# Reading an antibody interface with a RidA family protein

The starting design is an antibody Fv that finds no well-defined position on its target, a RidA family protein from an unclassified Streptomyces. All structures here are computed, and every outcome comes from scoring a modelled interface, with nothing measured.

Target sequence, possibly a single domain: MSGVRRISTGAPWEEAFGYSRAVELPNGLVLVAGCTSVINGEIAAGDPYEQTVNSFNVAFAALEQLGLGRDDVVRTRMYITHARDVDDVGRAHKELFDSVRPAASMIIVSGFVDPSLVVEVEVEAYREASES

Starting design: VH: EVQLVESGGGLIQPGGSLRLSCAASGLTYDNYHDSWVRQAPGKGLEWVSVIRILGSTDYADSVKGRFTISRDNSKNTLYLQMNSLRAEDTAVYYCARKKFSIFSWGQGTLVTVSS VL: DIQMTQSPSSLSASVGDRVTITCQASQDIDRYLNWYQQKPGKAPKLLIYDATTLHTGVPSRFSGSGSGTDFTFTISSLQPEDIATYYCQQTVNGRITFGQGTRLEIK

Predicted starting complex, target first:
Amino acid sequence: MSGVRRISTGAPWEEAFGYSRAVELPNGLVLVAGCTSVINGEIAAGDPYEQTVNSFNVAFAALEQLGLGRDDVVRTRMYITHARDVDDVGRAHKELFDSVRPAASMIIVSGFVDPSLVVEVEVEAYREASES
Amino acid sequence: EVQLVESGGGLIQPGGSLRLSCAASGLTYDNYHDSWVRQAPGKGLEWVSVIRILGSTDYADSVKGRFTISRDNSKNTLYLQMNSLRAEDTAVYYCARKKFSIFSWGQGTLVTVSS
Amino acid sequence: DIQMTQSPSSLSASVGDRVTITCQASQDIDRYLNWYQQKPGKAPKLLIYDATTLHTGVPSRFSGSGSGTDFTFTISSLQPEDIATYYCQQTVNGRITFGQGTRLEIK
Repeated sequence: MSGVRRISTGAPWEEAFGYSRAVELPNGLVLVAGCTSVINGEIAAGDPYEQTVNSFNVAFAALEQLGLGRDDVVRTRMYITHARDVDDVGRAHKELFDSVRPAASMIIVSGFVDPSLVVEVEVEAYREASES
Repeated sequence: EVQLVESGGGLIQPGGSLRLSCAASGLTYDNYHDSWVRQAPGKGLEWVSVIRILGSTDYADSVKGRFTISRDNSKNTLYLQMNSLRAEDTAVYYCARKKFSIFSWGQGTLVTVSS
Repeated sequence: DIQMTQSPSSLSASVGDRVTITCQASQDIDRYLNWYQQKPGKAPKLLIYDATTLHTGVPSRFSGSGSGTDFTFTISSLQPEDIATYYCQQTVNGRITFGQGTRLEIK
């Protein structure tokens, strides 16, 4: 076995496009797939601040299945559809991560699968090595 | 739809203090944007304060430094602590809870500030 | 703060008339605008959210349009029970602000 752990959350796109919500590598690196504002399996198209919070909560739920959390996040990427939303998305990110300070990027993109979505996030986390 | 019930209004002298409560029906562990909005007699709706999903707060300039919003999730209750009350704070105070794009409103509680 | 400029401040119309109320935001708020009806002594009642979406149970004579900074609320055929004050509300960033209201009367 490769020692790679894979997490599924049951989201329809995971099955349809053949991806995992999160993958943990043997060296402790965790990659979380892009998350959008989905609550109870439904798109929750709130404002950009709300979508940012909801999207990161999807990522945190995946990390929790691996026994990790927000404090283990080392990288965030925020994809947004409109430059006018930078401050609202950034404020949500600061409120979530000010105590953690991951390496972060905010990138303007042309759009997402559903036009009501204006934010998608990616998260990378790191499990510190434990004694063997 | 969530039912919201405000309480704690009444008559108070200028410089006094009151604490308003807003009890939400049902048990929930989710946080929301919860807001206070007021309406002076014969006037329009005026936003007062918000407590956001993650607990950050914001205030209208007219109340900043005097009012404090807080939330107790164990009691499913929103609060507004109002200090140094002035005559211009006389209004019906509504609580409002945002879930996605939809606000649920309470029926309001009257605060009258006069000597 | 995002300022909401609502027009007109008052309006008289006859039963069956088409009524239009406008709201202009001081900056781009995309679709994040709600419309409310308020009757005397009552809390505001949500009619339309996200600029165009009719709230559950609201009659189809009510509609909303617009995005960005310019928004329009329409009653296609005014009914006697529509006497109220109407407000627009921007919903961005938790610092919600309201238009000053439009008092609608019959005749």

HC and LC mark the antibody's heavy and light chains, each numbered sequentially. Every trial alters the parent, the best design so far, and is compared with it.

## 1. HC position 56

What happens with asparagine in place of HC Ser56, in CDR-H2?

Prediction: The variant ranks lower. Neither it nor the parent settles into a reliable pose, so contacts cannot explain the difference. Serine stays.

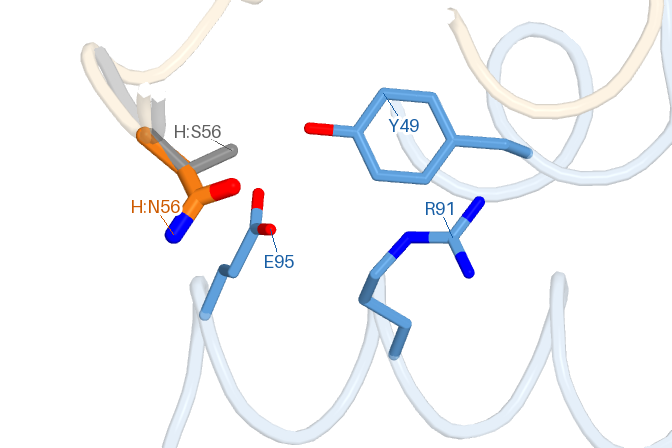
Asparagine in place of HC Ser56 with target Tyr49, Arg91 and Glu95, the old side chain in gray, the new in orange and the target's residues in blue. Dashes in these pictures mark polar contacts in a single prediction; the text counts only contacts that most of the models share.

## 2. HC positions 54 and 101, LC position 93

What comes of phenylalanine in place of HC Leu54 (CDR-H2), alanine in place of HC Ser101 (CDR-H3) and aspartate in place of LC Asn93 (CDR-L3)?

Prediction: Predicted affinity falls. The placement remains uncertain, and no single swap can be blamed. None is kept.

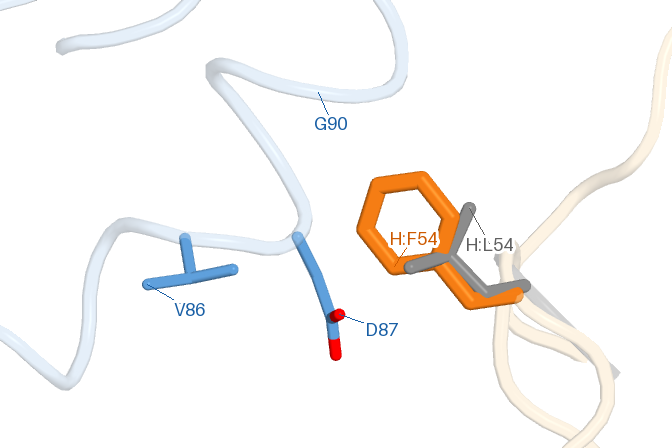
Phenylalanine in place of HC Leu54 with target Val86, Asp87 and Gly90, the old binder laid onto the new pose.

## 3. LC position 30

How does the design fare with asparagine in place of LC Asp30, in CDR-L1?

Prediction: Predicted affinity rises, and this becomes the parent. A defined pose emerges, with LC Asn30 grazing target His82 and Val118. Such light contact hardly explains the gain, though shedding a negative charge may suit a site rich in acidic residues.

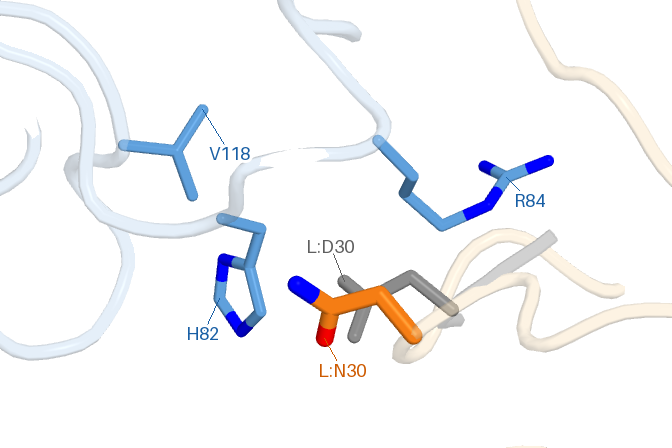
Asparagine in place of LC Asp30, with target His82, Arg84 and Val118.

## 4. LC position 93

What does phenylalanine in place of LC Asn93 do?

Prediction: The result is a far poorer predicted binder. In the parent, the asparagine lies against target Asp88 and hydrogen-bonds to it; the variant has no dependable pose. A bulky, nonpolar ring probably fits badly beside that carboxylate. Asparagine remains.

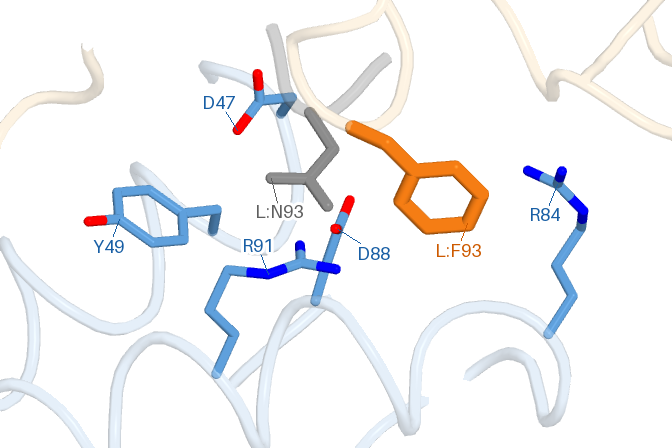
Phenylalanine in place of LC Asn93, with target Asp47, Tyr49, Arg84, Asp88 and Arg91.

## 5. HC position 56

And with lysine in place of HC Ser56?

Prediction: Predicted affinity decreases sharply. The serine hydrogen-bonds to target Glu95, and although lysine could in principle pair with that acid, the pose becomes uncertain. Since asparagine also ranks lower here, the position seems to want a small side chain. Serine is retained.

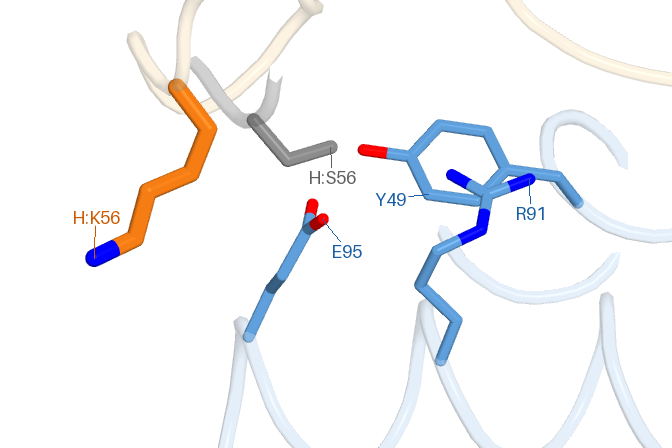
Lysine in place of HC Ser56, with target Tyr49, Arg91 and Glu95.

## 6. LC position 28

What follows from asparagine in place of LC Asp28, in CDR-L1?

Prediction: The design ranks far lower, and the swap is dropped. LC Asp28 rests against target Arg84 and hydrogen-bonds to it through its own backbone. Asparagine has the same backbone, yet the defined pose is lost, suggesting that negative charge matters beside this arginine. The same chemical change can thus act oppositely at nearby positions.

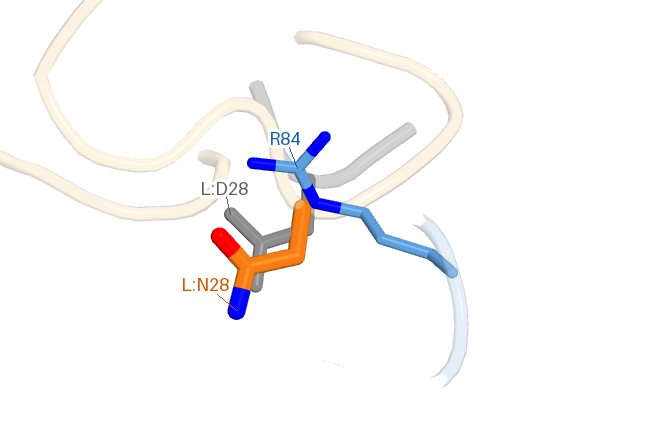
Asparagine in place of LC Asp28, with target Arg84.

## 7. HC position 52

What is the effect of tyrosine in place of HC Arg52, in CDR-H2?

Prediction: Predicted affinity increases greatly, making this the parent. Both side chains lie against target Tyr49 and Arg91, but arginine brings a positive charge close to another. Tyrosine likely preserves the packing while relieving that repulsion.

Nearby, HC Asp58 gains a salt bridge with target Arg91, while HC Ser56 gains a hydrogen bond to that arginine and a backbone hydrogen bond to target Glu95. The light chain gives some ground: LC Asp28 stops packing against target Arg84, and LC Asn93 loses its bond and close fit with target Asp88.

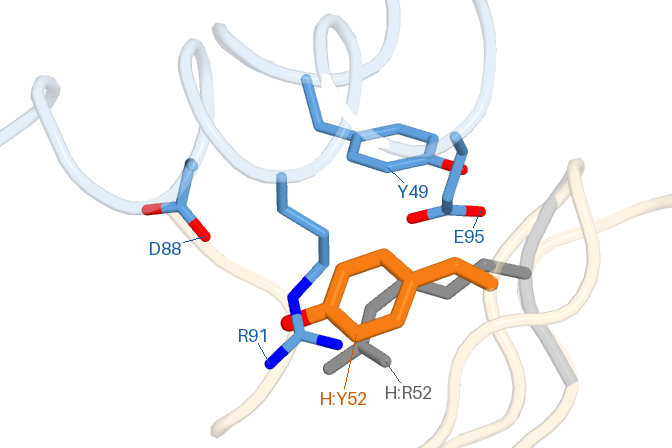
Tyrosine in place of HC Arg52, with target Tyr49, Asp88, Arg91 and Glu95.

## 8. LC position 33

Where does phenylalanine in place of LC Leu33, in CDR-L1, leave the design?

Prediction: Predicted affinity is lower. Neither residue touches the target consistently, so any cause is probably indirect, perhaps a larger ring disturbing the loop's support. Leucine stays.

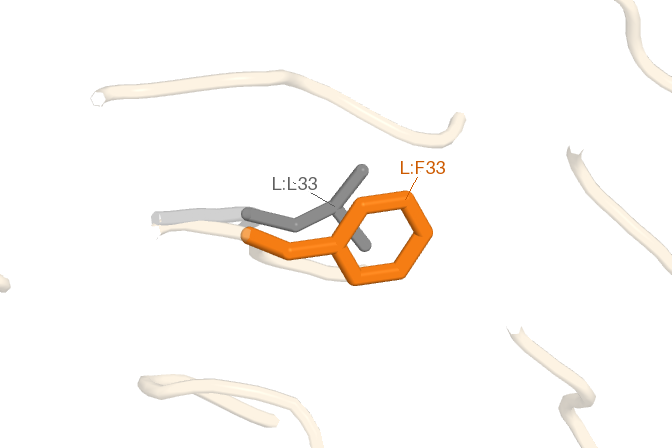
Phenylalanine in place of LC Leu33, with no target residue near enough to draw.

## 9. HC position 54

What about phenylalanine in place of HC Leu54, this time alone?

Prediction: Predicted affinity falls steeply. The leucine nestles against target Val53, Glu95 and Leu96, its backbone hydrogen-bonded to target Tyr49. With phenylalanine, no clear pose survives. This largely hydrophobic patch apparently suits a branched aliphatic side chain better than a broad, rigid ring, and leucine is kept.

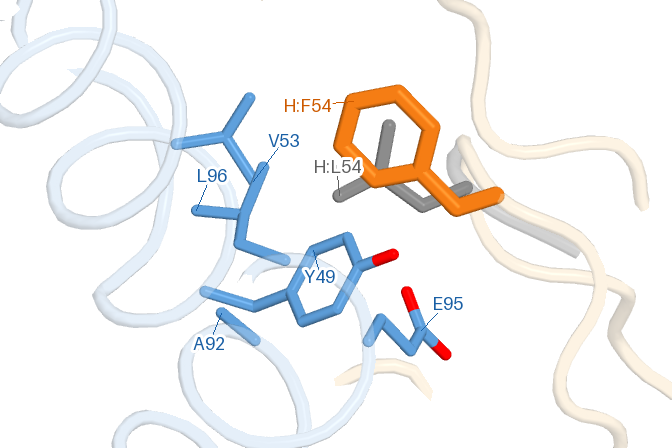
Phenylalanine in place of HC Leu54, with target Tyr49, Val53, Ala92, Glu95 and Leu96.

## 10. LC position 92

How does leucine in place of LC Val92, in CDR-L3, compare?

Prediction: The two rank about level. Either side chain sits against target Pro48 and Arg84, though with leucine LC Tyr32 loses its packing against target Gly46. The extra carbon seems to add nothing useful, so the parent stands.

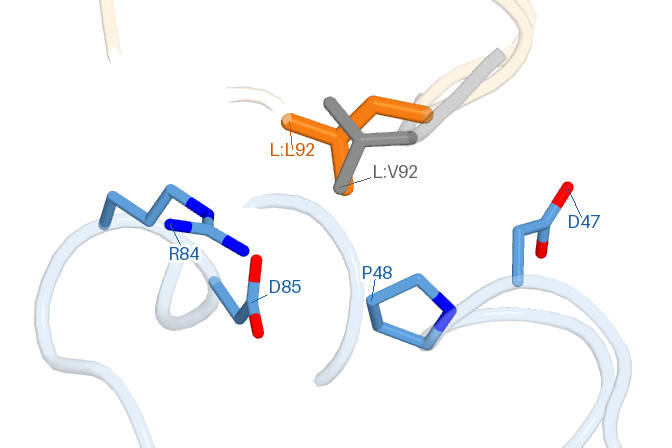
Leucine in place of LC Val92, with target Asp47, Pro48, Arg84 and Asp85.

## 11. HC position 53

What changes with valine in place of HC Ile53, in CDR-H2?

Prediction: Predicted affinity is essentially unchanged. Valine, similarly branched, still meets target Tyr49, which may be why the swap is tolerated. Elsewhere, HC Phe100 loses contact with target Ile39. Isoleucine carries forward.

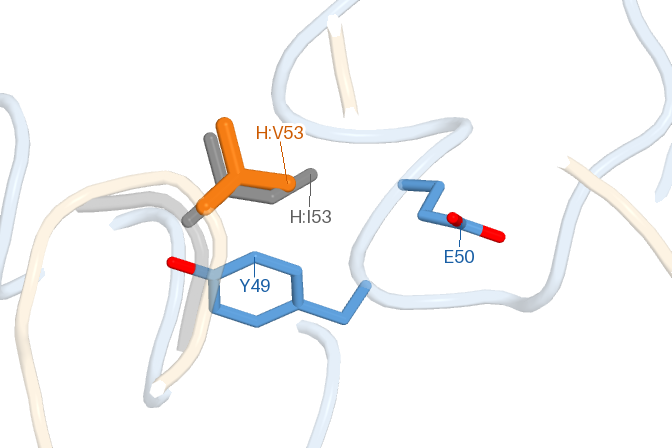
Valine in place of HC Ile53, with target Tyr49 and Glu50.

## 12. HC position 100, LC positions 31 and 32

What happens with glutamine in place of HC Phe100 (CDR-H3), plus histidine in place of LC Arg31 and phenylalanine in place of LC Tyr32 (both CDR-L1)?

Prediction: This is a better predicted binder, and all three swaps enter the parent. HC Gln100 gives up target Ile39 but keeps the contact with target Ala44 and the backbone hydrogen bond to target Glu50. LC His31 leans on target Ser116, as arginine does.

Lacking a hydroxyl, LC Phe32 forfeits a hydrogen bond to the backbone of target Gly46. It still covers target Gly46, Asp47 and Pro48, and now reaches target Val118. That broader nonpolar contact may help, but the credit cannot be divided.

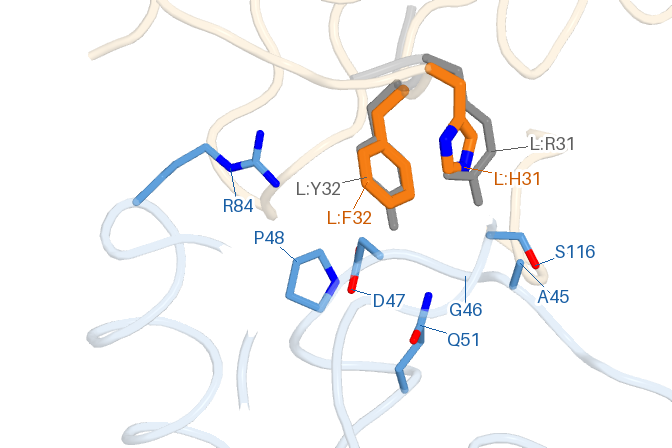
Phenylalanine in place of LC Tyr32 and histidine in place of LC Arg31, with target Ala45, Gly46, Asp47, Pro48, Gln51, Arg84 and Ser116.

## 13. LC position 31

What does asparagine in place of LC His31 do?

Prediction: Predicted affinity holds about steady. The contact with target Ser116 disappears and nothing lasting replaces it, suggesting that it contributes little. The parent keeps histidine.

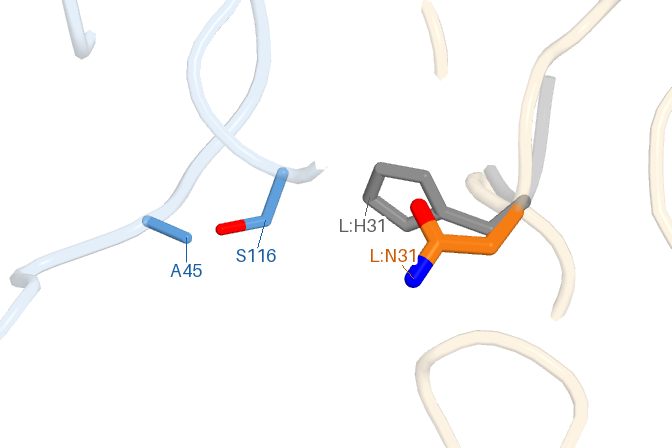
Asparagine in place of LC His31, with target Ala45 and Ser116.

## 14. LC positions 32, 92 and 93

What comes of tyrosine in place of LC Phe32, glycine in place of LC Val92 and serine in place of LC Asn93?

Prediction: The combination ranks far lower and is discarded. Tyrosine regains the bond to target Gly46 but loses packing there and at target Val118. Where valine presses against target Pro48 and Arg84, glycine only skims target Asp47, Pro48 and Asp88. Serine, like asparagine, merely brushes target Asp88.

HC Lys98 also loses packing against target Glu50, LC Asn30 its hydrogen bond to target Arg84, and LC His31 its contact with target Ser116. Removing the valine side chain plausibly loosens the interface, though no trial isolates that swap.

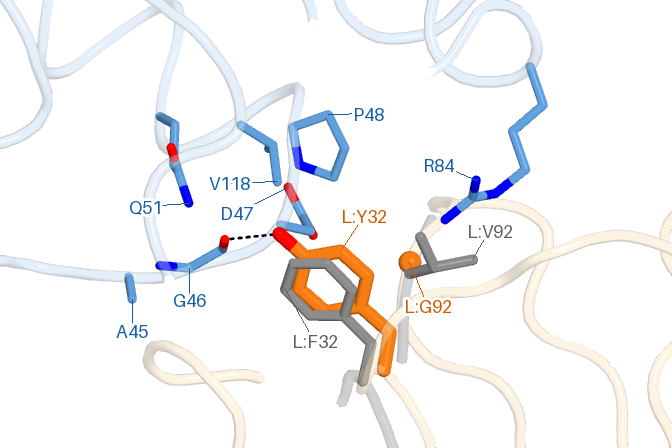
Tyrosine in place of LC Phe32 and glycine in place of LC Val92, with target Ala45, Gly46, Asp47, Pro48, Gln51, Arg84 and Val118.

## 15. HC positions 53 and 100, LC position 30

How does the design fare with phenylalanine in place of HC Ile53, arginine in place of HC Gln100 and serine in place of LC Asn30?

Prediction: Predicted affinity decreases, and the parent stands. Isoleucine fits against target Tyr49 and Glu50, whereas phenylalanine only grazes target Tyr49 and Val53. Arginine preserves glutamine's contacts. Serine keeps the hydrogen bond to target Arg84 and adds one to target His82, while LC Asp28 gains a salt bridge with that arginine.

However, HC Gly55 and HC Ser56 lose their backbone bonds to target Glu95, and HC Lys98 its packing against target Glu50. The ring may displace CDR-H2, but the swaps cannot be judged separately.

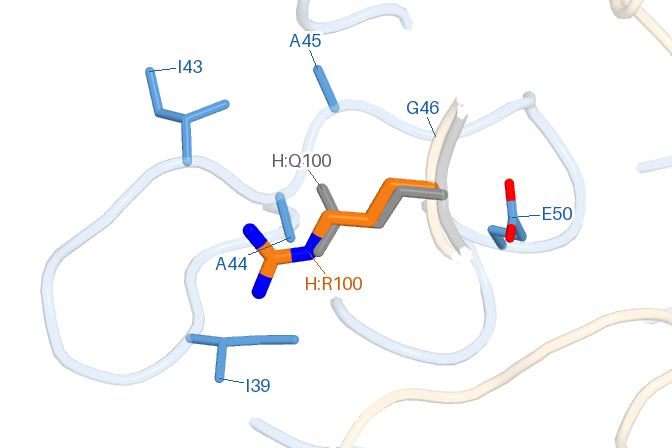
Arginine in place of HC Gln100, with target Ile39, Ile43, Ala44, Ala45, Gly46 and Glu50.

## What this target wants

The best design comes from trial 12, carrying HC Tyr52, HC Gln100, LC Asn30, LC His31 and LC Phe32. It ranks far higher than the start and has a confidently modelled interface.

Its sequence: VH: EVQLVESGGGLIQPGGSLRLSCAASGLTYDNYHDSWVRQAPGKGLEWVSVIYILGSTDYADSVKGRFTISRDNSKNTLYLQMNSLRAEDTAVYYCARKKQSIFSWGQGTLVTVSS VL: DIQMTQSPSSLSASVGDRVTITCQASQDINHFLNWYQQKPGKAPKLLIYDATTLHTGVPSRFSGSGSGTDFTFTISSLQPEDIATYYCQQTVNGRITFGQGTRLEIK

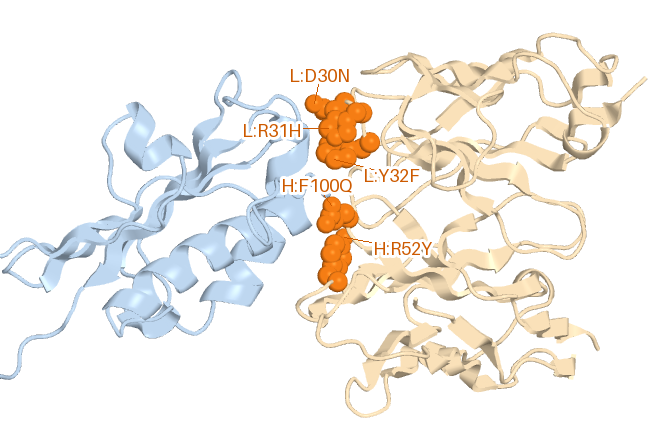
The whole final complex, with the target pale blue, the binder pale orange and side chains that differ from the start as orange spheres.

The predictions favor a close-fitting CDR-H2 against the target's helices: an uncharged aromatic at HC 52 beside target Tyr49 and Arg91, isoleucine or valine at HC 53, leucine at HC 54 and a small serine at HC 56 facing target Glu95. HC Asp58 pairs with target Arg91, HC Lys98 with target Asp47 and Glu50, and HC His33 hydrogen-bonds to target Asp47, although no trial varies these three.

In the light chain, they favor aspartate at LC 28 and a neutral polar residue at LC 30 near target Arg84, with an aromatic at LC 32 and a branched aliphatic at LC 92 around target Pro48. LC 31 appears more forgiving.

They argue against positive charge at HC 52, larger side chains at HC 56, and phenylalanine at HC 54, LC 33 or LC 93. More tentatively, since these swaps come only in combinations, they disfavor a ring at HC 53 and glycine at LC 92.